Researcher: The target is the ribosome-associated translation inhibitor RaiA from a Candidatus Woesearchaeota archaeon, possibly just one domain: MEPIQITGIKDLDEMEIESVNRLANRYYSKIQREIKNITSLTVHIKSYEKQGREKKYSVHVKVIAPTRIFVSTKTSDWDLEKALHKSFRDVIREMQHSLHTDDQHKKGR

The starting binder is a nanobody, numbered sequentially along its chain: QVQLQESGGGLVQAGGSLRLSCAASGSDGEIIFMGWYRQAPGKQREFVAISRDDRASYAGSVKGRFTISRDNAKNTVYLQMNSLEPEDTAVYYCNVIDLSYSYWGQGTQVTVSA

Here is the predicted structure of the unmutated complex.
């Protein structure tokens, strides 16, 4: 089964969910290169319309690995793909920082 | 835990037609989106068509030739593929999305000979 959990989709149309599927799968590949043995990836979308004109999207991403959990919970945008990119970039940056900090501690011990 | 059963693939000559089917079973909740993706050898999986309710969207490369449809009573999605070209050769995957997960079928091979 697909390891990617996607939630909050009730208010998404078919092209919005296509964007979520596509970007989540693309970033999953990047995340796997950063950390082996990812247990799960969860993408949660919250959307609401303002006065029938524009949608705003809040995107939460959670990556669970054997020893660590990485989350992005504060990203939003009026463009769904931008919100997705922001959330995934936040999580990847957090993962990369964690790995870099471990290397520095190992060397400076 | 949704199980997907795909059928209808095969070998066809260019200009021919095929109809793919995908039946979803074991859903504990409402199935929201049903669709089709495809993957040619050495390429990334690409979007073909997706349906929610009575609405549908298509990739530009198949618009006008392919038609997606659903039978909600049977939780089954269809892909009618007309005017097939050799470039349509790929493994076609059913995709079903409920409130919690995106599920994928095992795929069915479509081969279009010149």
């Amino acid at each position: 089964m697909e390891p990617i959990q996607i939630t909050g989709i009730k208010d998404l149309d078919e092209m919005e969910i296509e964007s979520v599927n596509r970007l989540a799968n693309r970033y999953y590949s990047k995340i796997q290169r950063e950390i082996k043995n990812i247990t799960s990836l969860t993408v949660h979308i919250k959307s609401y319309e303002k006065q029938g004109r524009e949608k705003k999207y809040s995107v939460h991403v959670k990556v669970i690995a054997p020893t660590r959990i990485f989350v992005s919970t504060k990203t939003s945008d009026w463009d769904l793909e931008k919100a997705l990119h922001k959330s995934f970039r936040d999580v990847i940056r957090e993962m990369q920082h964690s790995l870099h900090t471990d290397d520095q501690h190992k060397k400076g011990r | 835990q949704v199980q997907l059963q795909e059928s209808g693939g095969g070998l066809v000559q260019a200009g021919g037609s095929l109809r793919l089917s995908c039946a979803a079973s074991g859903s504990d909740g409402e199935i929201i989106f049903m669709g089709w993706y495809r993957q040619a050898p050495g390429k990334q999986r690409e979007f073909v068509a997706i349906s929610r309710d009575d609405r549908a969207s298509y990739a530009g490369s198949v618009k006008g030739r392919f038609t997606i449809s659903r039978d909600n009573a049977k939780n089954t999605v269809y892909l009618q593929m007309n005017s097939l070209e050799p470039e349509d050769t790929a493994v076609y995957y059913c995709n079903v999305i409920d409130l919690s997960y995106s599920y994928w079928g095992q795929g069915t091979q479509v081969t279009v000979s010149a």

Where does it sit?

Modeller: On the target's N-terminal strand around Ile6, the loop containing Ile9 and Lys10, and the helix face from Glu14 to Asn21. All structures and outcomes here come from prediction, with no assay behind them. Each variant is built from and compared with the reference, the best binder so far.

Researcher: In which direction does Tyr101→Arg push predicted binding?

Modeller: Sharply downward. This CDR3 tyrosine lies against target Gln5, and with arginine no reliable pose emerges. A flexible, charged chain is probably a poor substitute for a flat ring along the strand.

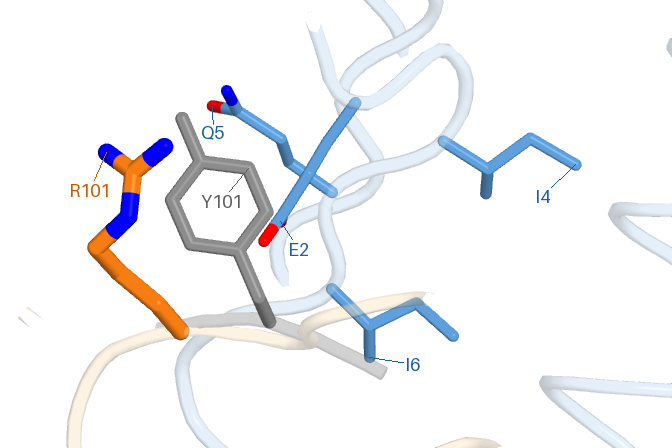
Tyr101→Arg near target Gln5 and Ile6, with the old side chain gray, the new one orange and target residues blue. Each close-up shows one of several predicted models, with close polar atoms joined by dashes; the discussion ignores those that don't recur across predictions.

Researcher: Tell me whether Ser102→Tyr leaves predicted binding better or worse.

Modeller: Much worse. Ser102 in CDR3 touches target Ile6 and hydrogen-bonds to Asn21, bridging strand and helix. The variant's placement is uncertain, but a ring may simply be too large there.

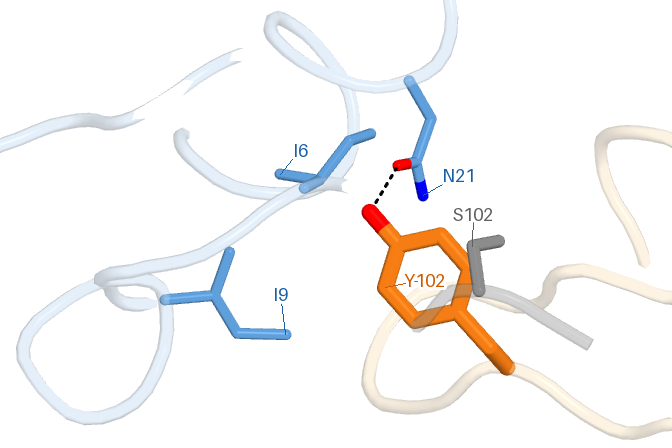
Ser102→Tyr with target Ile6, Ile9 and Asn21.

Researcher: Is Arg55→Gln/Ile97→Pro/Ser100→Ala predicted to be a stronger binder?

Modeller: No, far weaker, with no dependable pose. Arg55 in CDR2 forms a salt bridge with target Glu14. In CDR3, Ile97 rests on target Ile9 and Ile17, and Ser100 bonds to Ile6, backbone to backbone. Losing the charge or kinking the loop with proline could hurt, but the effects are inseparable.

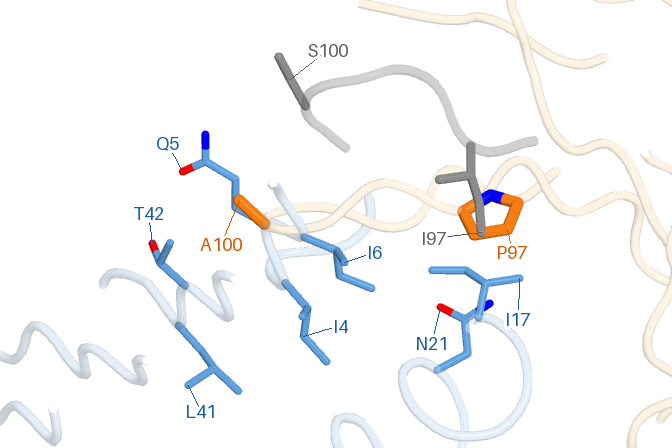
Ile97→Pro/Ser100→Ala overlaid on the reference pose, near target Ile6, Ile17 and Asn21.

Researcher: Which way does Ser57→Tyr/Asn95→Met/Leu99→Ala move predicted binding?

Modeller: Downward, and the pose becomes uncertain. In the reference, CDR2's Ser57 touches target Met15, while CDR3's Asn95 hydrogen-bonds to Asn21 and Leu99 leans on Lys10. Added bulk, a lost polar partner or the shortened leucine could each contribute.

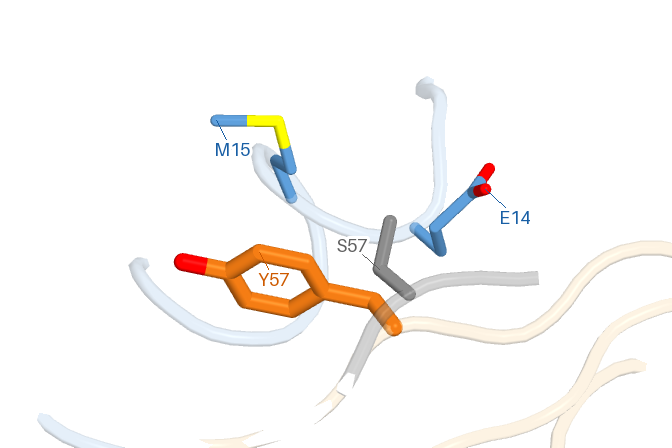
Ser57→Tyr with target Glu14 and Met15.

Researcher: Is binding expected to be better or worse with Ile32→Gly/Phe33→Val/Ser102→Asp?

Modeller: Far worse, without a trustworthy pose. In CDR1, Ile32 covers target Ile9, and Phe33 spans Ile9, Asp13, Glu14 and Ile17. Shrinking both plausibly uncovers hydrophobic surface, though Asp102 also brings a charge to where serine meets Ile6 and Asn21.

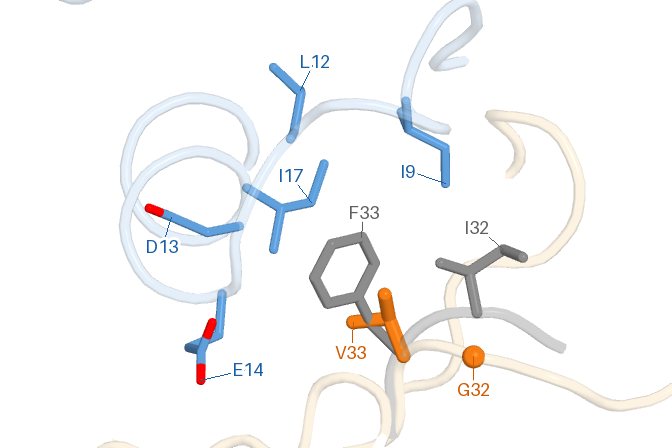
Ile32→Gly/Phe33→Val overlaid on the reference pose, near target Ile9, Glu14 and Ile17.

Researcher: Does Tyr101→Asp give a stronger predicted binder?

Modeller: No, a much weaker one that cannot be placed reliably. Both charges now fare badly opposite target Gln5, which suggests that losing the ring matters more than the sign of the charge.

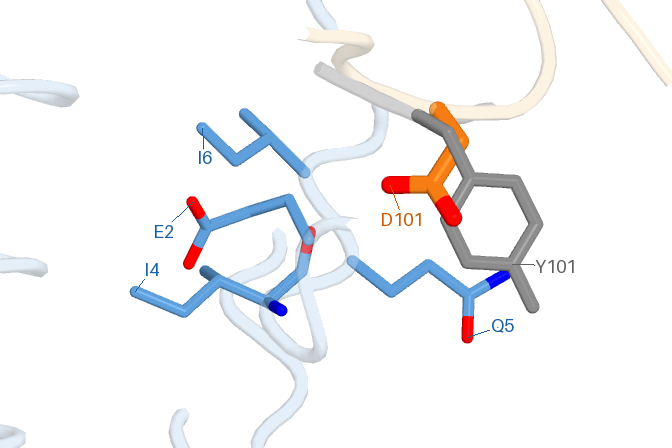
Tyr101→Asp overlaid on the reference pose, near target Gln5 and Ile6.

Researcher: Where does Phe33→Lys/Asp98→Glu/Ser102→Leu send predicted binding?

Modeller: Steeply down, leaving no clear pose. Lysine might suit target Asp13 and Glu14, but gives up the ring against Ile9 and Ile17. Leu102 cannot make serine's side-chain hydrogen bond to Asn21. CDR3's Asp98 only grazes target Ile9, so it seems the least likely cause, though none is isolated.

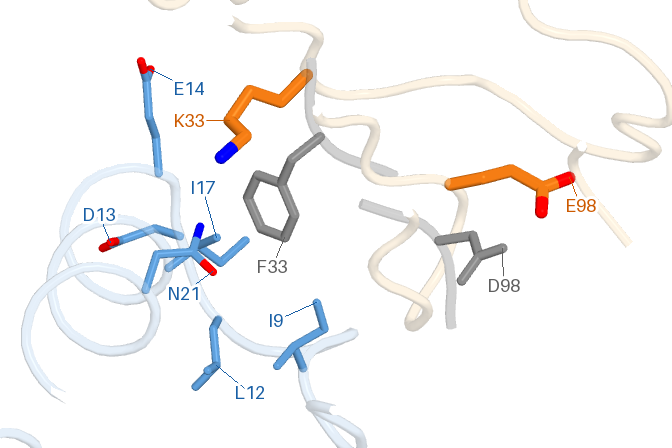
Phe33→Lys/Asp98→Glu with target Ile9, Asp13, Glu14 and Ile17.

Researcher: Tell me whether Asn95→Gln/Leu99→Gly/Ser100→Thr improves or worsens predicted binding.

Modeller: It worsens it greatly, and the pose is unresolved. Glutamine may overreach target Asn21, glycine drops the Lys10 contact and may loosen CDR3, and threonine adds a branch beside the backbone bond to Ile6. Any could be responsible.

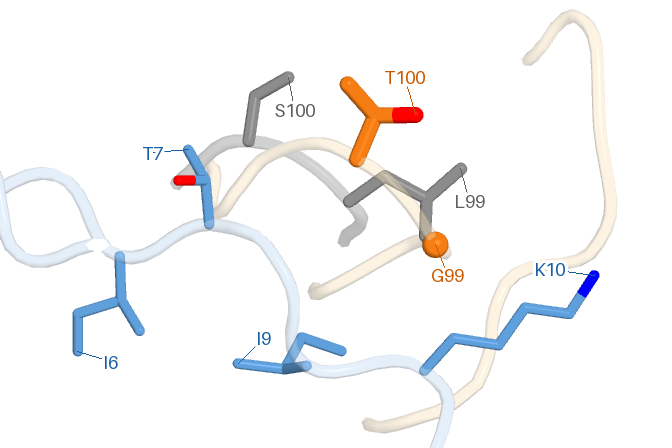
Leu99→Gly/Ser100→Thr with target Ile6, Thr7, Ile9 and Lys10.

Researcher: Is the Ile32→Leu variant modelled as a stronger binder?

Modeller: No, it binds about as well. Leucine covers target Ile9 as isoleucine does, although binder Leu99 loses its packing against Lys10. Either hydrophobic shape seems to serve, and the reference keeps Ile32.

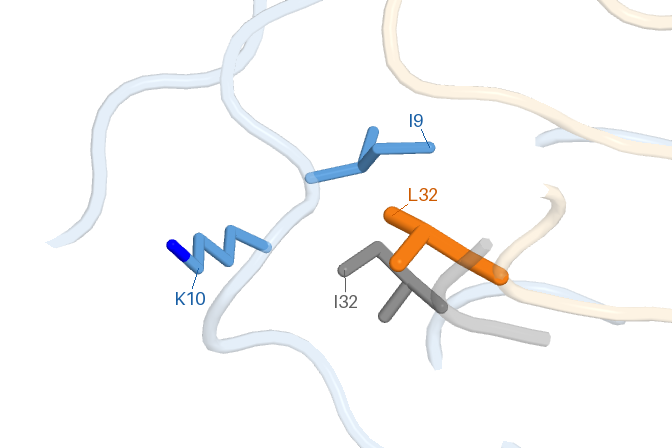
Ile32→Leu with target Ile9 and Lys10.

Researcher: In which direction does Arg52→His/Ser100→Thr/Ser102→Val push predicted binding?

Modeller: Far downward, with no credible pose. Arg52 in CDR2 hydrogen-bonds to the backbone of target Lys10 and Leu12, which histidine may be too short to reach. Both serines facing target Ile6 also become branched, and the hydroxyl at 102 is gone, so the cause stays open.

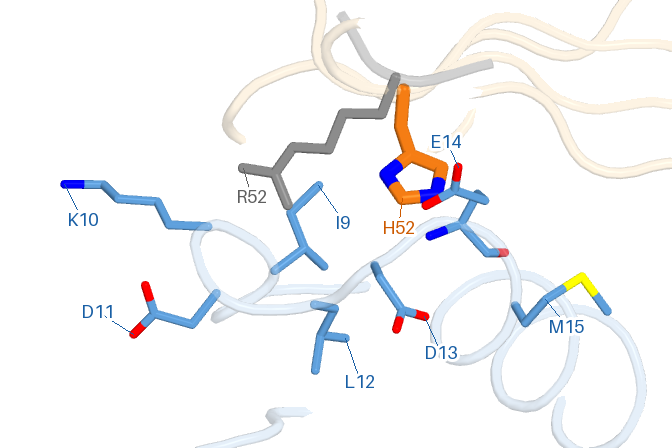
Arg52→His overlaid on the reference pose, near target Lys10, Leu12 and Glu14.

Researcher: Does Ser57→Thr leave predicted binding better or worse?

Modeller: Better. Where serine touches target Met15, threonine hydrogen-bonds to Glu14. Binder Tyr37 and Ile50 gain contact with target Glu18, and Arg52 with Ile17, while Phe33 loses Asp13 and Ile97 loses Ile17. The gain may reflect this reseating on the helix as well as the new bond. This becomes the reference.

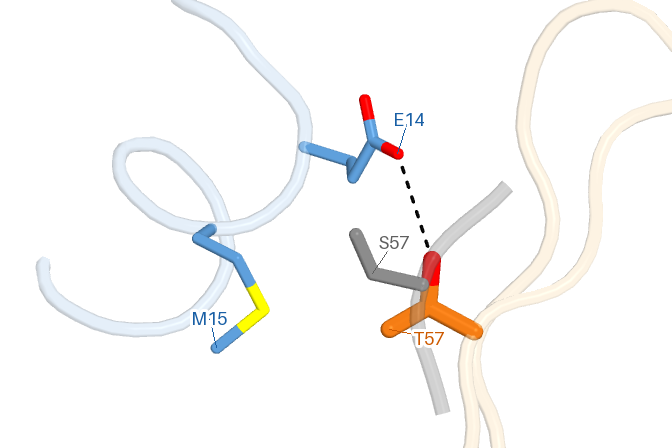
Ser57→Thr with target Glu14 and Met15.

Researcher: Is Arg52→Lys/Thr57→Ser/Leu99→Arg expected to bind more strongly?

Modeller: Yes, more strongly. Lys52 keeps arginine's backbone bonds to target Lys10 and Leu12 and its Ile17 contact, and adds packing against Leu12 and Glu14. The restored Ser57 holds the Glu14 hydrogen bond and touches Met15, so that bond does not require threonine. Position 99 hardly meets the target with either residue, and a hydrogen bond from binder Gln44 to target Arg26 disappears. Lysine's closer fit is a plausible explanation, but it is not isolated. All three mutations enter the reference.

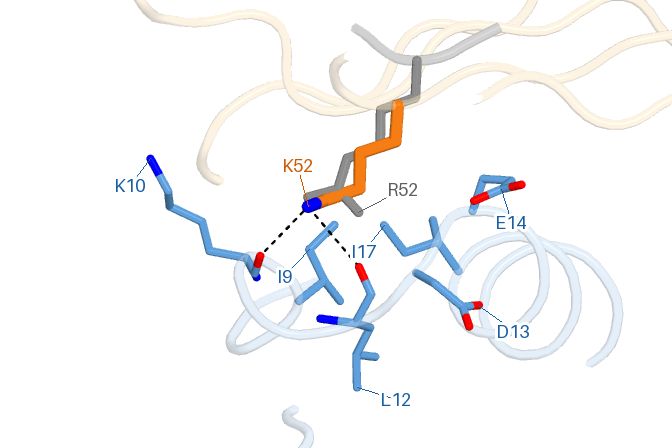
Arg52→Lys with target Lys10, Leu12, Glu14 and Ile17.

Researcher: Which way does Arg99→Asp shift predicted binding?

Modeller: Upward, and the reference takes Asp99. Both residues only brush target Ile6 and Thr7, so the contacts do not explain it. Longer-range electrostatics or the shape of CDR3 might.

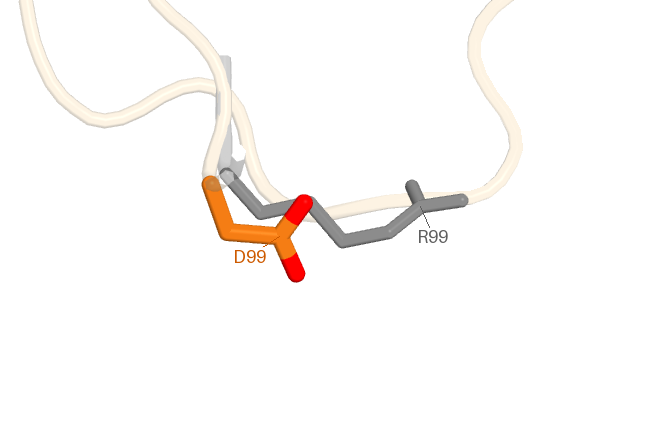
Arg99→Asp, with no target residue close enough to draw.

Researcher: Tell me whether Lys52→Met makes predicted binding better or worse.

Modeller: Much worse, with no settled pose. Lys52 lies along target Lys10, Leu12, Asp13, Glu14 and Ile17. Methionine has similar length but cannot donate the hydrogen bonds to the loop backbone, and lacks a charge to complement the nearby acids. The positive tip, which arginine shares, appears to matter.

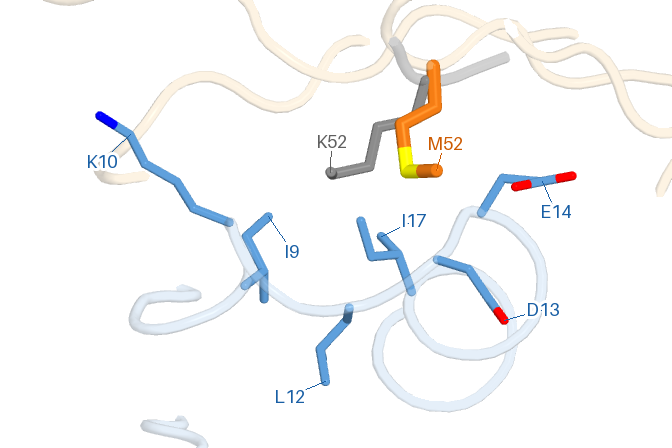
Lys52→Met overlaid on the reference pose, near target Lys10, Leu12, Asp13 and Glu14.

Researcher: Is the Arg55→Tyr variant stronger in the predictions?

Modeller: No, far weaker, and its position is uncertain. Arg55 by now makes only glancing contact with target Glu14, so direct contacts hardly account for this. Its charge may still favor the acidic helix, or the ring may disturb CDR2.

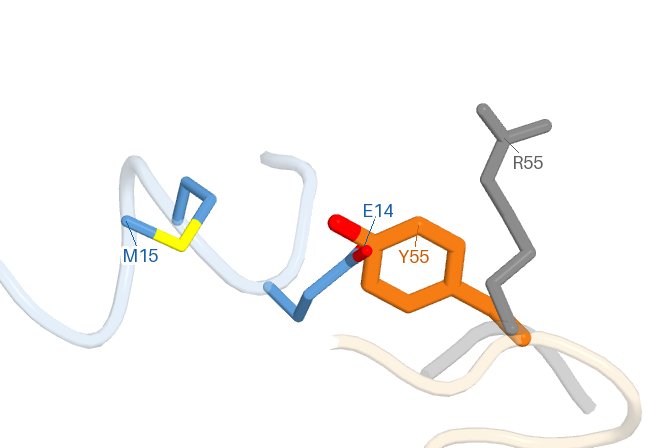
Arg55→Tyr overlaid on the reference pose, near target Glu14 and Met15.

Researcher: In which direction does Arg55→Ala/Tyr101→Asp/Tyr103→Phe take predicted binding?

Modeller: A long way down, with no reliable pose. In this reference Tyr101 rests on target Pro3 and Gln5, and CDR3's Tyr103 on Pro3. Asp101 alone is very damaging in the starting binder and could suffice here, so little can be concluded about Phe103 or the lost charge near Glu14.

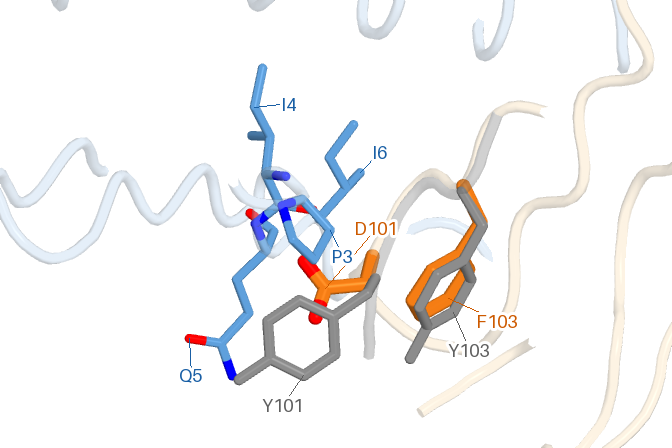
Tyr101→Asp/Tyr103→Phe overlaid on the reference pose, near target Pro3 and Gln5.

Researcher: Is predicted binding better or worse after Tyr101→Phe?

Modeller: Neither; it looks about equal. Phenylalanine keeps the contacts with target Pro3 and Gln5, suggesting that the ring does the work and the hydroxyl is dispensable. The reference keeps tyrosine.

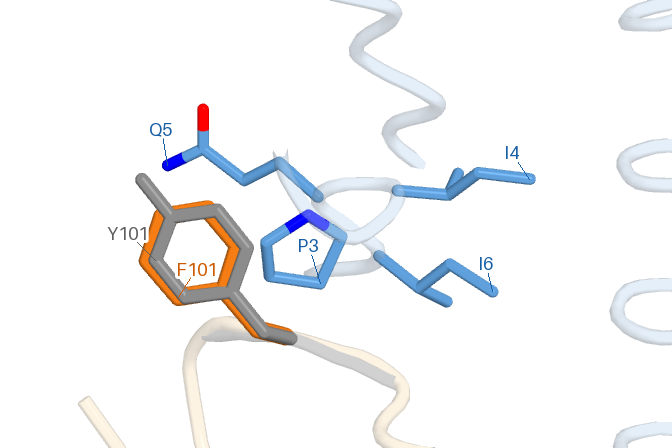
Tyr101→Phe with target Pro3 and Gln5.

Researcher: Does Lys52→Ile/Ser57→Gly/Tyr101→Gln make a stronger predicted binder?

Modeller: No, a far weaker one, with an unresolved pose. It removes the amine that bonds to the target's Lys10 and Leu12 backbone, the hydroxyl facing Glu14, and the ring against Pro3 and Gln5. That fits the single mutations at 52 and 101, without showing each one's share.

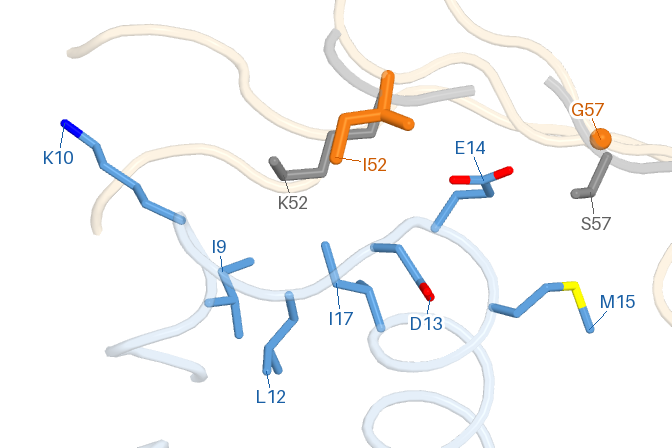
Lys52→Ile/Ser57→Gly overlaid on the reference pose, near target Lys10, Leu12, Glu14 and Met15.

Researcher: Which design comes out best overall?

Modeller: The one carrying Arg52→Lys/Leu99→Asp relative to the start, with position 57 back at serine. It has a confidently modelled interface and is predicted to bind far better than the starting nanobody: QVQLQESGGGLVQAGGSLRLSCAASGSDGEIIFMGWYRQAPGKQREFVAISKDDRASYAGSVKGRFTISRDNAKNTVYLQMNSLEPEDTAVYYCNVIDDSYSYWGQGTQVTVSA

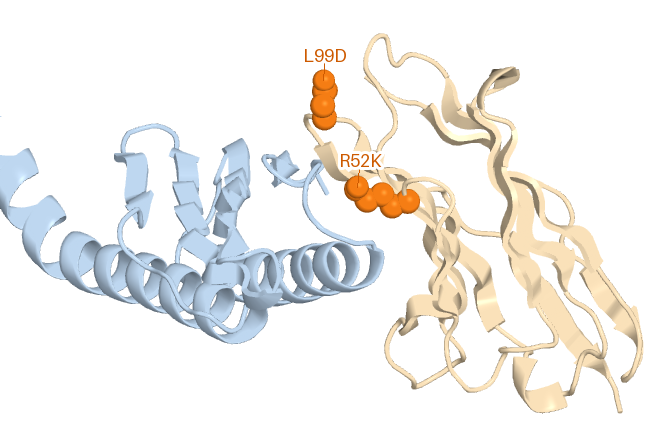
The final complex, target pale blue and binder pale orange, with side chains that differ from the start as orange spheres.

Researcher: What does this target want from a binder?

Modeller: Along the target's strand, the predictions favor CDR3 pairing its backbone with Ile6 and Ile4 through Ser100 and Ser102, and an aromatic ring at 101 against Pro3 and Gln5. Small, polar Ser102 also bonds to target Asn21, as does Asn95.

At the target's loop, they favor a long, positive hydrogen-bond donor at 52, lysine in the best design, reaching the backbone of Lys10 and Leu12. Binder Glu30 adds a salt bridge to Lys10. Isoleucine or leucine at 32, with Phe33 and Ile97, covers target Ile9 and Ile17, though the evidence for 33 and 97 comes only from combined mutations.

On the helix, they favor a small hydroxyl residue at 57 facing Glu14, with framework Tyr37, Phe47 and CDR2's Ile50 covering the surface around Met15 and Glu18. They also prefer arginine to tyrosine at 55 and aspartate to arginine at 99, despite little direct contact. They argue against charge in place of the ring at 101, bulk at 102 and a purely hydrophobic side chain at 52.